User: How does this minibinder sit on its target, a HEAT repeat domain-containing protein from Methanofollis?

Target: MGAPGRGMKTGTRSKRPNGLSTDPCLSYTFPAYQPSMQNPANPDLSDDTLPVETDVAPSPEVLDCAVENDLEGLTDYLFNGESQKIREDAALAIGMMMGEQAVEAFIELFSQENKDLRMAASWGLSAIGTPALNRLIVALAEGDTVTRTWAAYTLGTIGHCKADTPLTEALKDEDPQVRWWAGWALDQILQRHGTCSSC

Starting design: SLKEKKKELKEKKSKYMKNYNIPEIEKEFEEFLKELENEKETTEELLFAILVLYFLISVVLKLLFRAGLSSKKIEEIRERTMELYEKKA

This is the structural model for those sequences.
């Protein structure tokens, strides 16, 4: 299974870039966006249509690895964790610790057949936040269908208005899942920002 | 029936939302972050505490999101926690 890497990247994480743009907030009406018109059945995020009660506490084994800066252990929990919570907690910790350096690795997981890895990668990218935006926007435009779908979802969970124009373009995507999640992501961004000078 | 199952799930979600006291969570995270911001000496214990706070906030945001909930204030506190870590580390 996942052989240990030669070591973690050394030193402190690079200073996160402040990539916020001066573009306007979501002021556009989206006539092509009709959320119920091409709404496929529940996307591949879950069998259940609604969230269930979950434990809010971090997984203790993942927290132990995170505080020891044990990226090899975190990677093992990401790929081999006994539960989805453990996998997602490991991805959050990796994203926090590696920052921009983990962005490409997480995006590559979107093309994996394992849905649980795709969801964990999305949470890792969300923990990275703004440094992941430019690469996610490229993935939304140029990835395969699964990658484009998960990039749209992840841009919505980050909720940064820099994604507004690329997501609007994705409303015209050939695939109905990409269109649905682009519309959903735009709604998420709108709900979080309302009136905003830097959209 | 499907309609009855949807109603049952909505009732469970409503109970679940009542258990998430978002304003209290926001207050607890803000107070914790302020305690860490007020520490004058950078120690390994301070860096550890900042990391733990960031991890807890991130997990809470994930669970709120899955419940159909969000909080701009909690997201802001997470960003400030990351900035504090980068400043101290």

Reply: Mainly through its third helix. There, Leu51, Tyr54, Phe55 and Val59 cover a largely nonpolar target surface including Val56, Pro58, Ala93 and Met96, while Lys62 and Arg66 pair with acidic residues. On helix 4, Lys72 and Glu75 meet target Arg192. All structures and outcomes here come from computation, not experiment.

User: True or false: aspartate in place of the binder's Glu75 outperforms the parent sequence, meaning the best design so far.

Reply: False, it is predicted to underperform. Glu75 forms a salt bridge with target Arg192. Aspartate keeps the charge but may be too short to reach, though this design cannot be placed reliably.

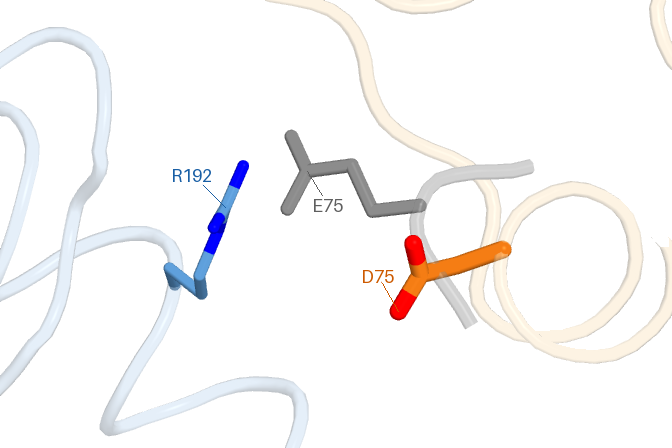
Aspartate in place of Glu75 beside target Arg192, with the old side chain gray, the new orange and the target blue. Only one of the repeated predictions is pictured each time, with dashes for its possible hydrogen bonds; the description keeps to bonds found in a majority of the models.

User: Is lysine in place of Met82 a downgrade?

Reply: Yes, a predicted downgrade. Met82, on helix 4, grazes target Arg16. Lysine might repel that arginine, but its position is uncertain.

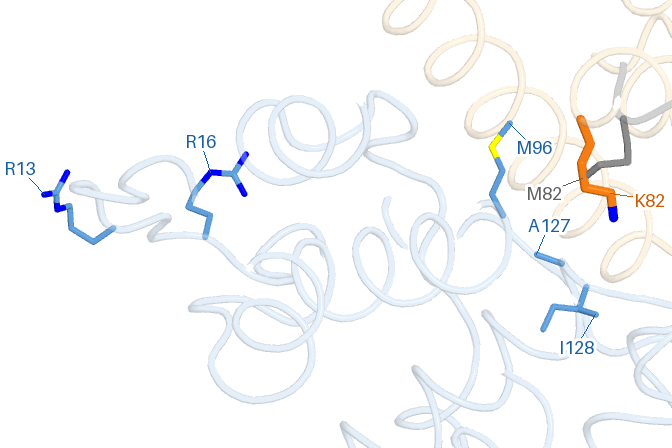
Lysine in place of Met82, with target Arg13, Arg16 and Met96.

User: With lysine in place of Phe55 and tryptophan in place of Val59, does the design bind less or more avidly?

Reply: Less avidly, by prediction. Both original residues rest against target Pro58, and no dependable arrangement emerges after the mutations. Buried charge or excess bulk could be responsible.

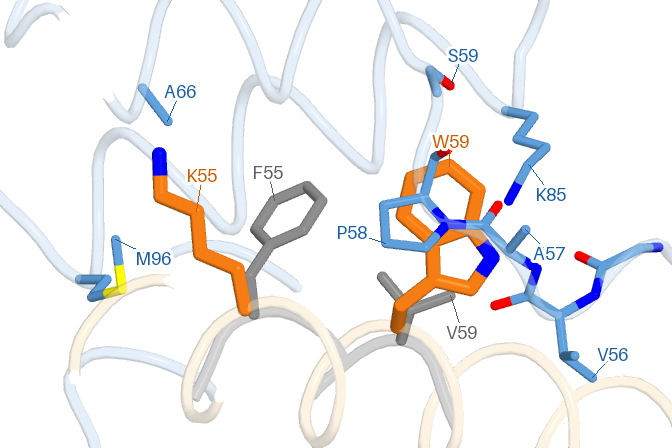
Lysine in place of Phe55 and tryptophan in place of Val59, overlaid on the parent pose near target Val56, Pro58 and Met96.

User: With leucine in place of Ser58 and glutamate in place of Lys72, is binding tightened or loosened?

Reply: Greatly loosened, the prediction says, leaving the geometry unclear. Ser58, on helix 3, touches target Leu92, and Lys72 hydrogen-bonds to the backbone of target Arg192. Leucine may crowd its site, or glutamate may upset the local charge balance.

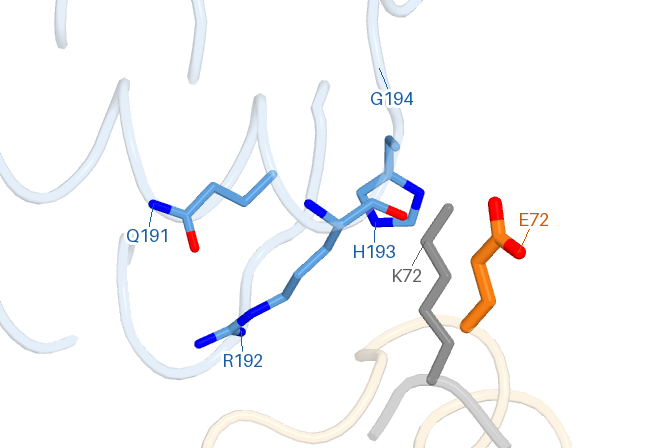
Glutamate in place of Lys72, with target Gln191, Arg192 and His193.

User: My colleague thinks histidine in place of Lys10 binds more poorly. Is that true?

Reply: No, predicted binding is comparable. Neither residue at this helix 1 position keeps hold of the target. The binder shifts, and its Lys62 stops nestling against target Glu88, at no evident cost.

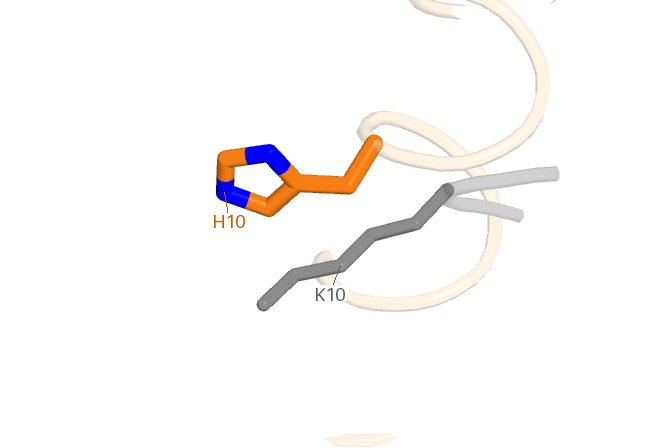
Histidine in place of Lys10, with no target residue close enough to draw.

User: True or false: methionine in place of Ala67, with tyrosine in place of Lys72, outperforms the parent sequence.

Reply: False, they are predicted to tie. Position 67, on helix 3, has no lasting contact either way. Tyrosine gives up lysine's hold on target Arg192, suggesting that hydrogen bond is dispensable. Elsewhere, binder Leu63 gains target Glu53, while binder Ser58 leaves target Leu92.

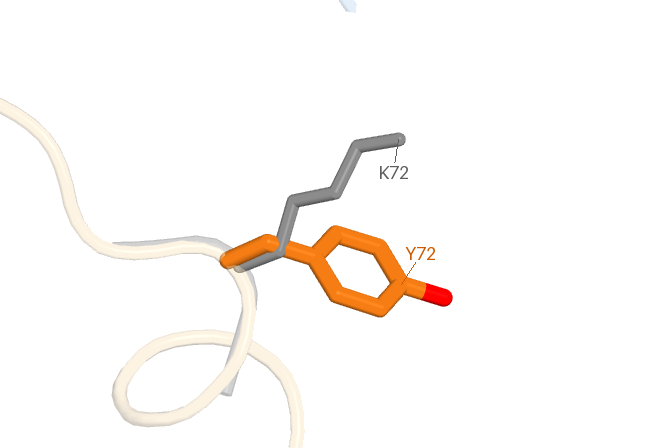
Tyrosine in place of Lys72, with no target residue within drawing range.

User: Should isoleucine in place of Lys6, with lysine in place of Glu86, count as a downgrade?

Reply: Yes, a computed downgrade, with no trustworthy placement. Lys6, on helix 1, has no regular target partner, while Glu86, on helix 4, brushes target Arg16. Reversing the charge there could cause repulsion, but the mutations' effects are not separated.

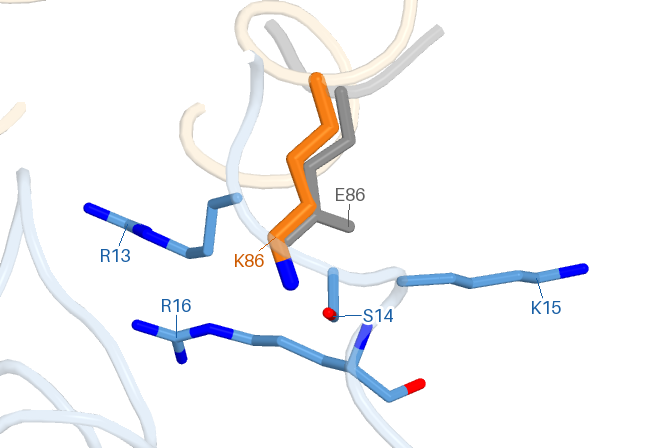
Lysine in place of Glu86, overlaid on the parent pose near target Arg13, Lys15 and Arg16.

User: Does tryptophan in place of Val52, with histidine in place of Lys62, bind less or more avidly?

Reply: Less avidly, as modelled. Val52, on helix 3, skims target Leu63 and Val67, while Lys62 forms salt bridges with target Glu88 and Asp89. The new contacts are unresolved, but mostly neutral histidine could forfeit those bridges, and tryptophan might not fit.

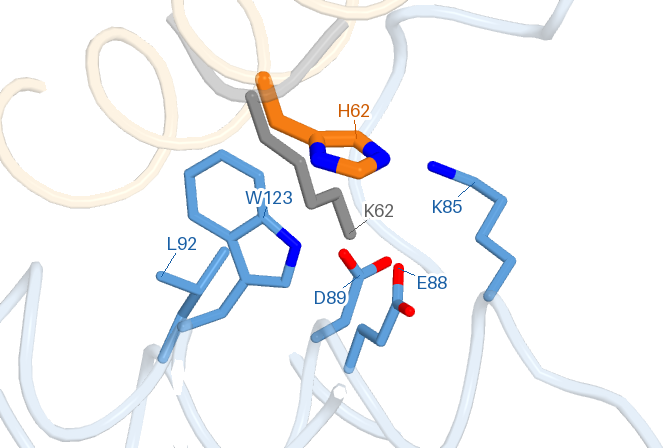
Histidine in place of Lys62, overlaid on the parent pose near target Glu88, Asp89 and Trp123.

User: Does leucine in place of Arg78 tighten or loosen binding?

Reply: It is expected to loosen it. Arg78, on helix 4, only grazes target Ser126 and Ala127, and the design has no clear docking. These contacts do not explain the loss.

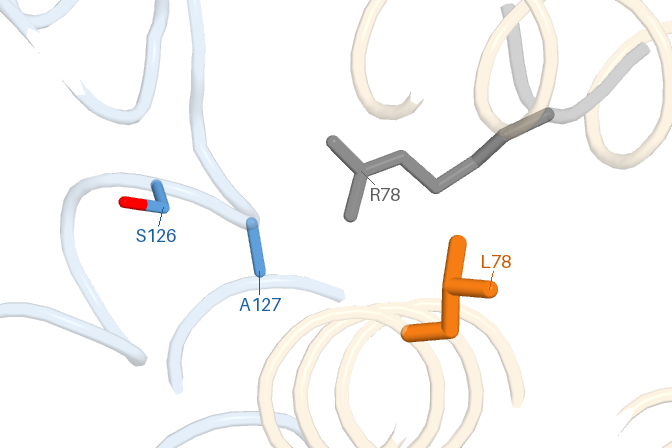
Leucine in place of Arg78, overlaid on the parent pose near target Ser126 and Ala127.

User: My colleague expects poorer binding with leucine in place of Lys62. Do you?

Reply: Yes, the prediction agrees. Besides its salt bridges, Lys62 lies against target Leu92 and Trp123. Leucine could offer nonpolar contact but no charge, so the charge probably matters, although the new arrangement is uncertain.

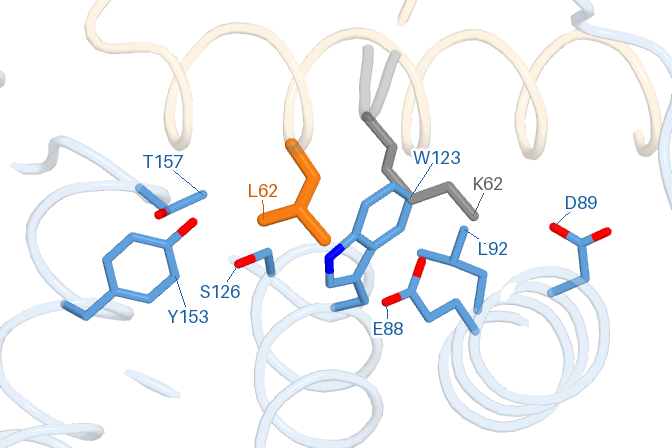
Leucine in place of Lys62, with target Glu88, Asp89, Leu92 and Trp123.

User: True or false: asparagine in place of the binder's Leu63 outperforms the parent sequence.

Reply: True, by a large predicted margin. This helix 3 leucine simply leans on Val56 in a target loop. Asparagine keeps that contact and hydrogen-bonds to the backbone of target Asp55 and Val56, so the loop seems to favor a polar partner. The binder shifts, its Phe48 gaining target Asn69 and its Ser58 leaving target Leu92. This design becomes the parent sequence.

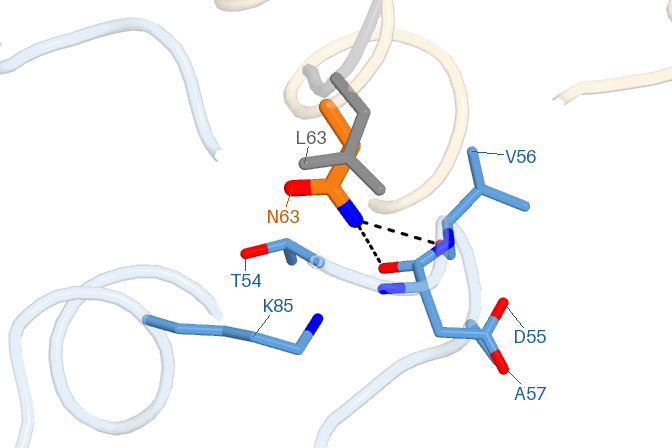
Asparagine in place of Leu63, with target Asp55, Val56 and Lys85.

User: Is arginine in place of Phe48, with glutamate in place of Asn63, a downgrade?

Reply: No, a predicted upgrade, and both mutations carry forward. Phe48, on helix 3, contacts target Pro17, Val67 and Asn69, whereas arginine only brushes Val67. Glutamate stays against target Val56 and trades the backbone hydrogen bonds for a salt bridge with target Lys85, despite the like charge of target Asp89 nearby. That bridge may help, but neither mutation is isolated, and the binder also moves, regaining Ser58's contact with target Leu92 and losing contacts with target Lys15 and Pro17.

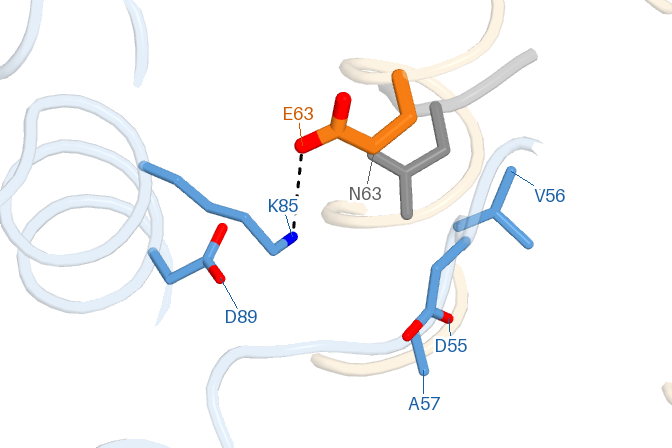
Glutamate in place of Asn63, with target Val56, Lys85 and Asp89.

User: On this parent sequence, does histidine in place of Lys10 bind less or more avidly?

Reply: About equally avidly, by prediction. Position 10 again has no consistent target contact. A shift brings binder Tyr16 against target Leu50 without apparent benefit.

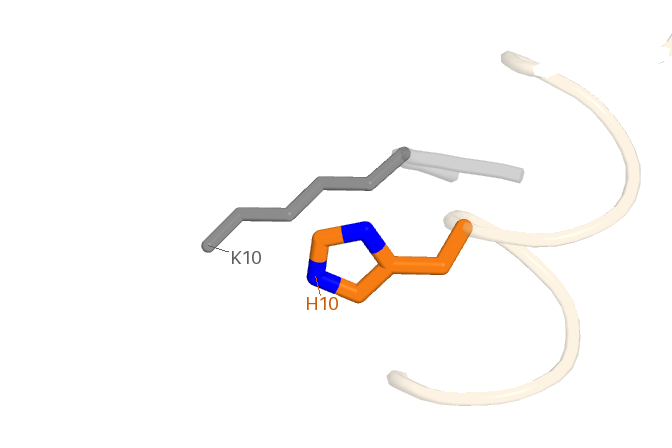
Histidine in place of Lys10, with no target residue near enough to show.

User: With tryptophan in place of Phe55, is binding tightened or loosened?

Reply: Sharply loosened, as computed. Phe55 sits in a pocket of target Pro58, Val62, Leu63, Ala66, Asp89, Leu92, Ala93 and Met96. Tryptophan keeps most of these neighbors and hydrogen-bonds to the backbone of Asp89, but loses Met96 as the binder shifts. The larger ring probably fits less well.

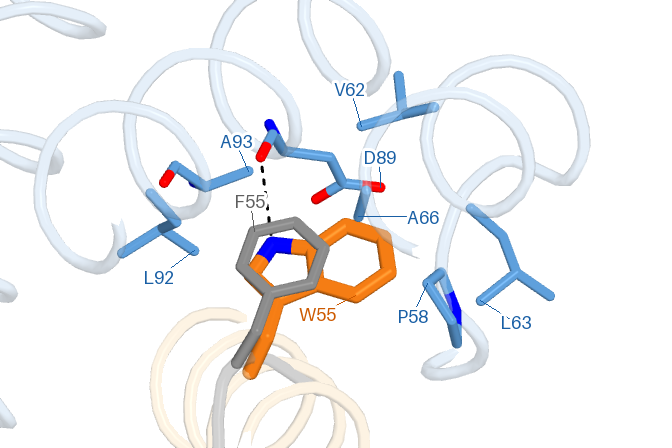
Tryptophan in place of Phe55, with the old binder overlaid on the new pose near target Pro58, Asp89 and Leu92.

User: Is valine in place of Phe55 poorer, as my colleague thinks?

Reply: Yes, predicted binding is far poorer. The binder moves, and valine reaches only Met96 of the target pocket, which suggests it is too small to fill the space.

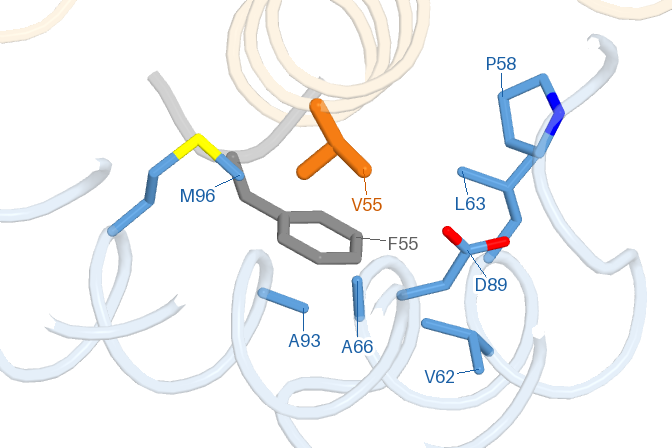
Valine in place of Phe55, with target Pro58, Ala66 and Met96.

User: True or false: asparagine in place of Phe55 outperforms the parent sequence.

Reply: False, it is expected to fall far behind. No reliable placement emerges, but a small polar amide is probably a poor substitute for a ring in that mostly nonpolar pocket.

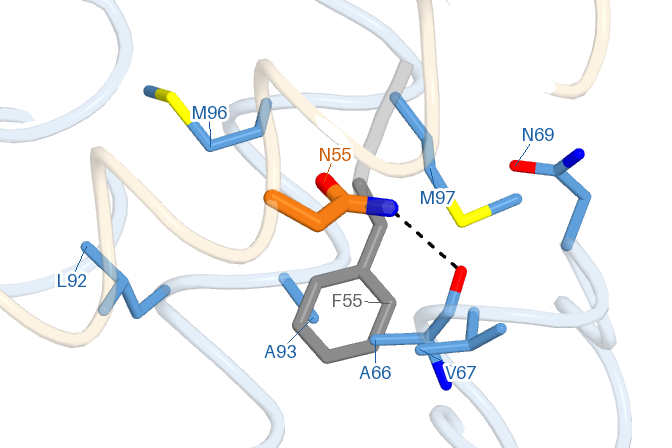
Asparagine in place of Phe55, with target Ala66, Leu92 and Met96.

User: Is isoleucine in place of Lys6, with tyrosine in place of Lys7, a downgrade?

Reply: No, essentially a lateral move in predicted binding, so the parent sequence stays. Neither helix 1 lysine steadily engages the target. In the shifted pose, isoleucine grazes target Leu63 and Val67, while tyrosine rests on both and hydrogen-bonds to target Asp64. Binder Lys3 also pairs with target Glu68. The contacts do not explain why these additions bring no gain.

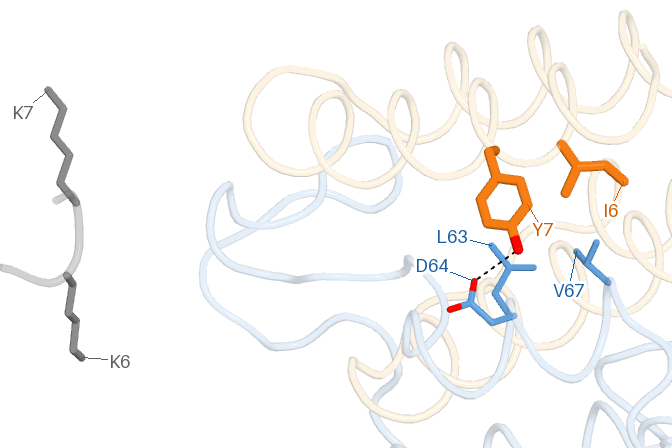
Isoleucine in place of Lys6 and tyrosine in place of Lys7, with target Leu63, Asp64 and Val67.

User: Which design ranks best, and what does this target want?

Reply: The best carries arginine in place of Phe48 and glutamate in place of Leu63, and is predicted to bind far better than the start, with a confidently modelled interface.

Its sequence: SLKEKKKELKEKKSKYMKNYNIPEIEKEFEEFLKELENEKETTEELLRAILVLYFLISVVLKELFRAGLSSKKIEEIRERTMELYEKKA

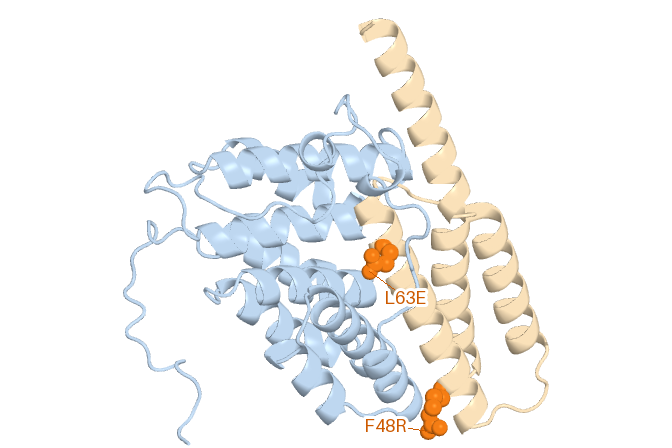
The whole final complex, with the target pale blue, the binder pale orange and side chains that differ from the start as orange spheres.

The predictions favor an interface carried by binder helix 3: phenylalanine at 55 in the nonpolar pocket, lysine at 62 against target Glu88 and Asp89, and a polar residue at 63, either asparagine for the target's loop backbone or, alongside binder Arg48, glutamate for target Lys85. Around these, binder Leu51 and Tyr54 cover target Met96, binder Val59 meets target Pro58, and binder Phe65 lies against target Trp123 and Trp184. On helix 4, glutamate is favored at 75, facing target Arg192.

They argue against a larger, smaller or polar residue at 55, removing the charge at 62, shortening 75, leucine at 78, and probably added positive charge near target Arg16. Extra contacts from helix 1 bring no predicted advantage.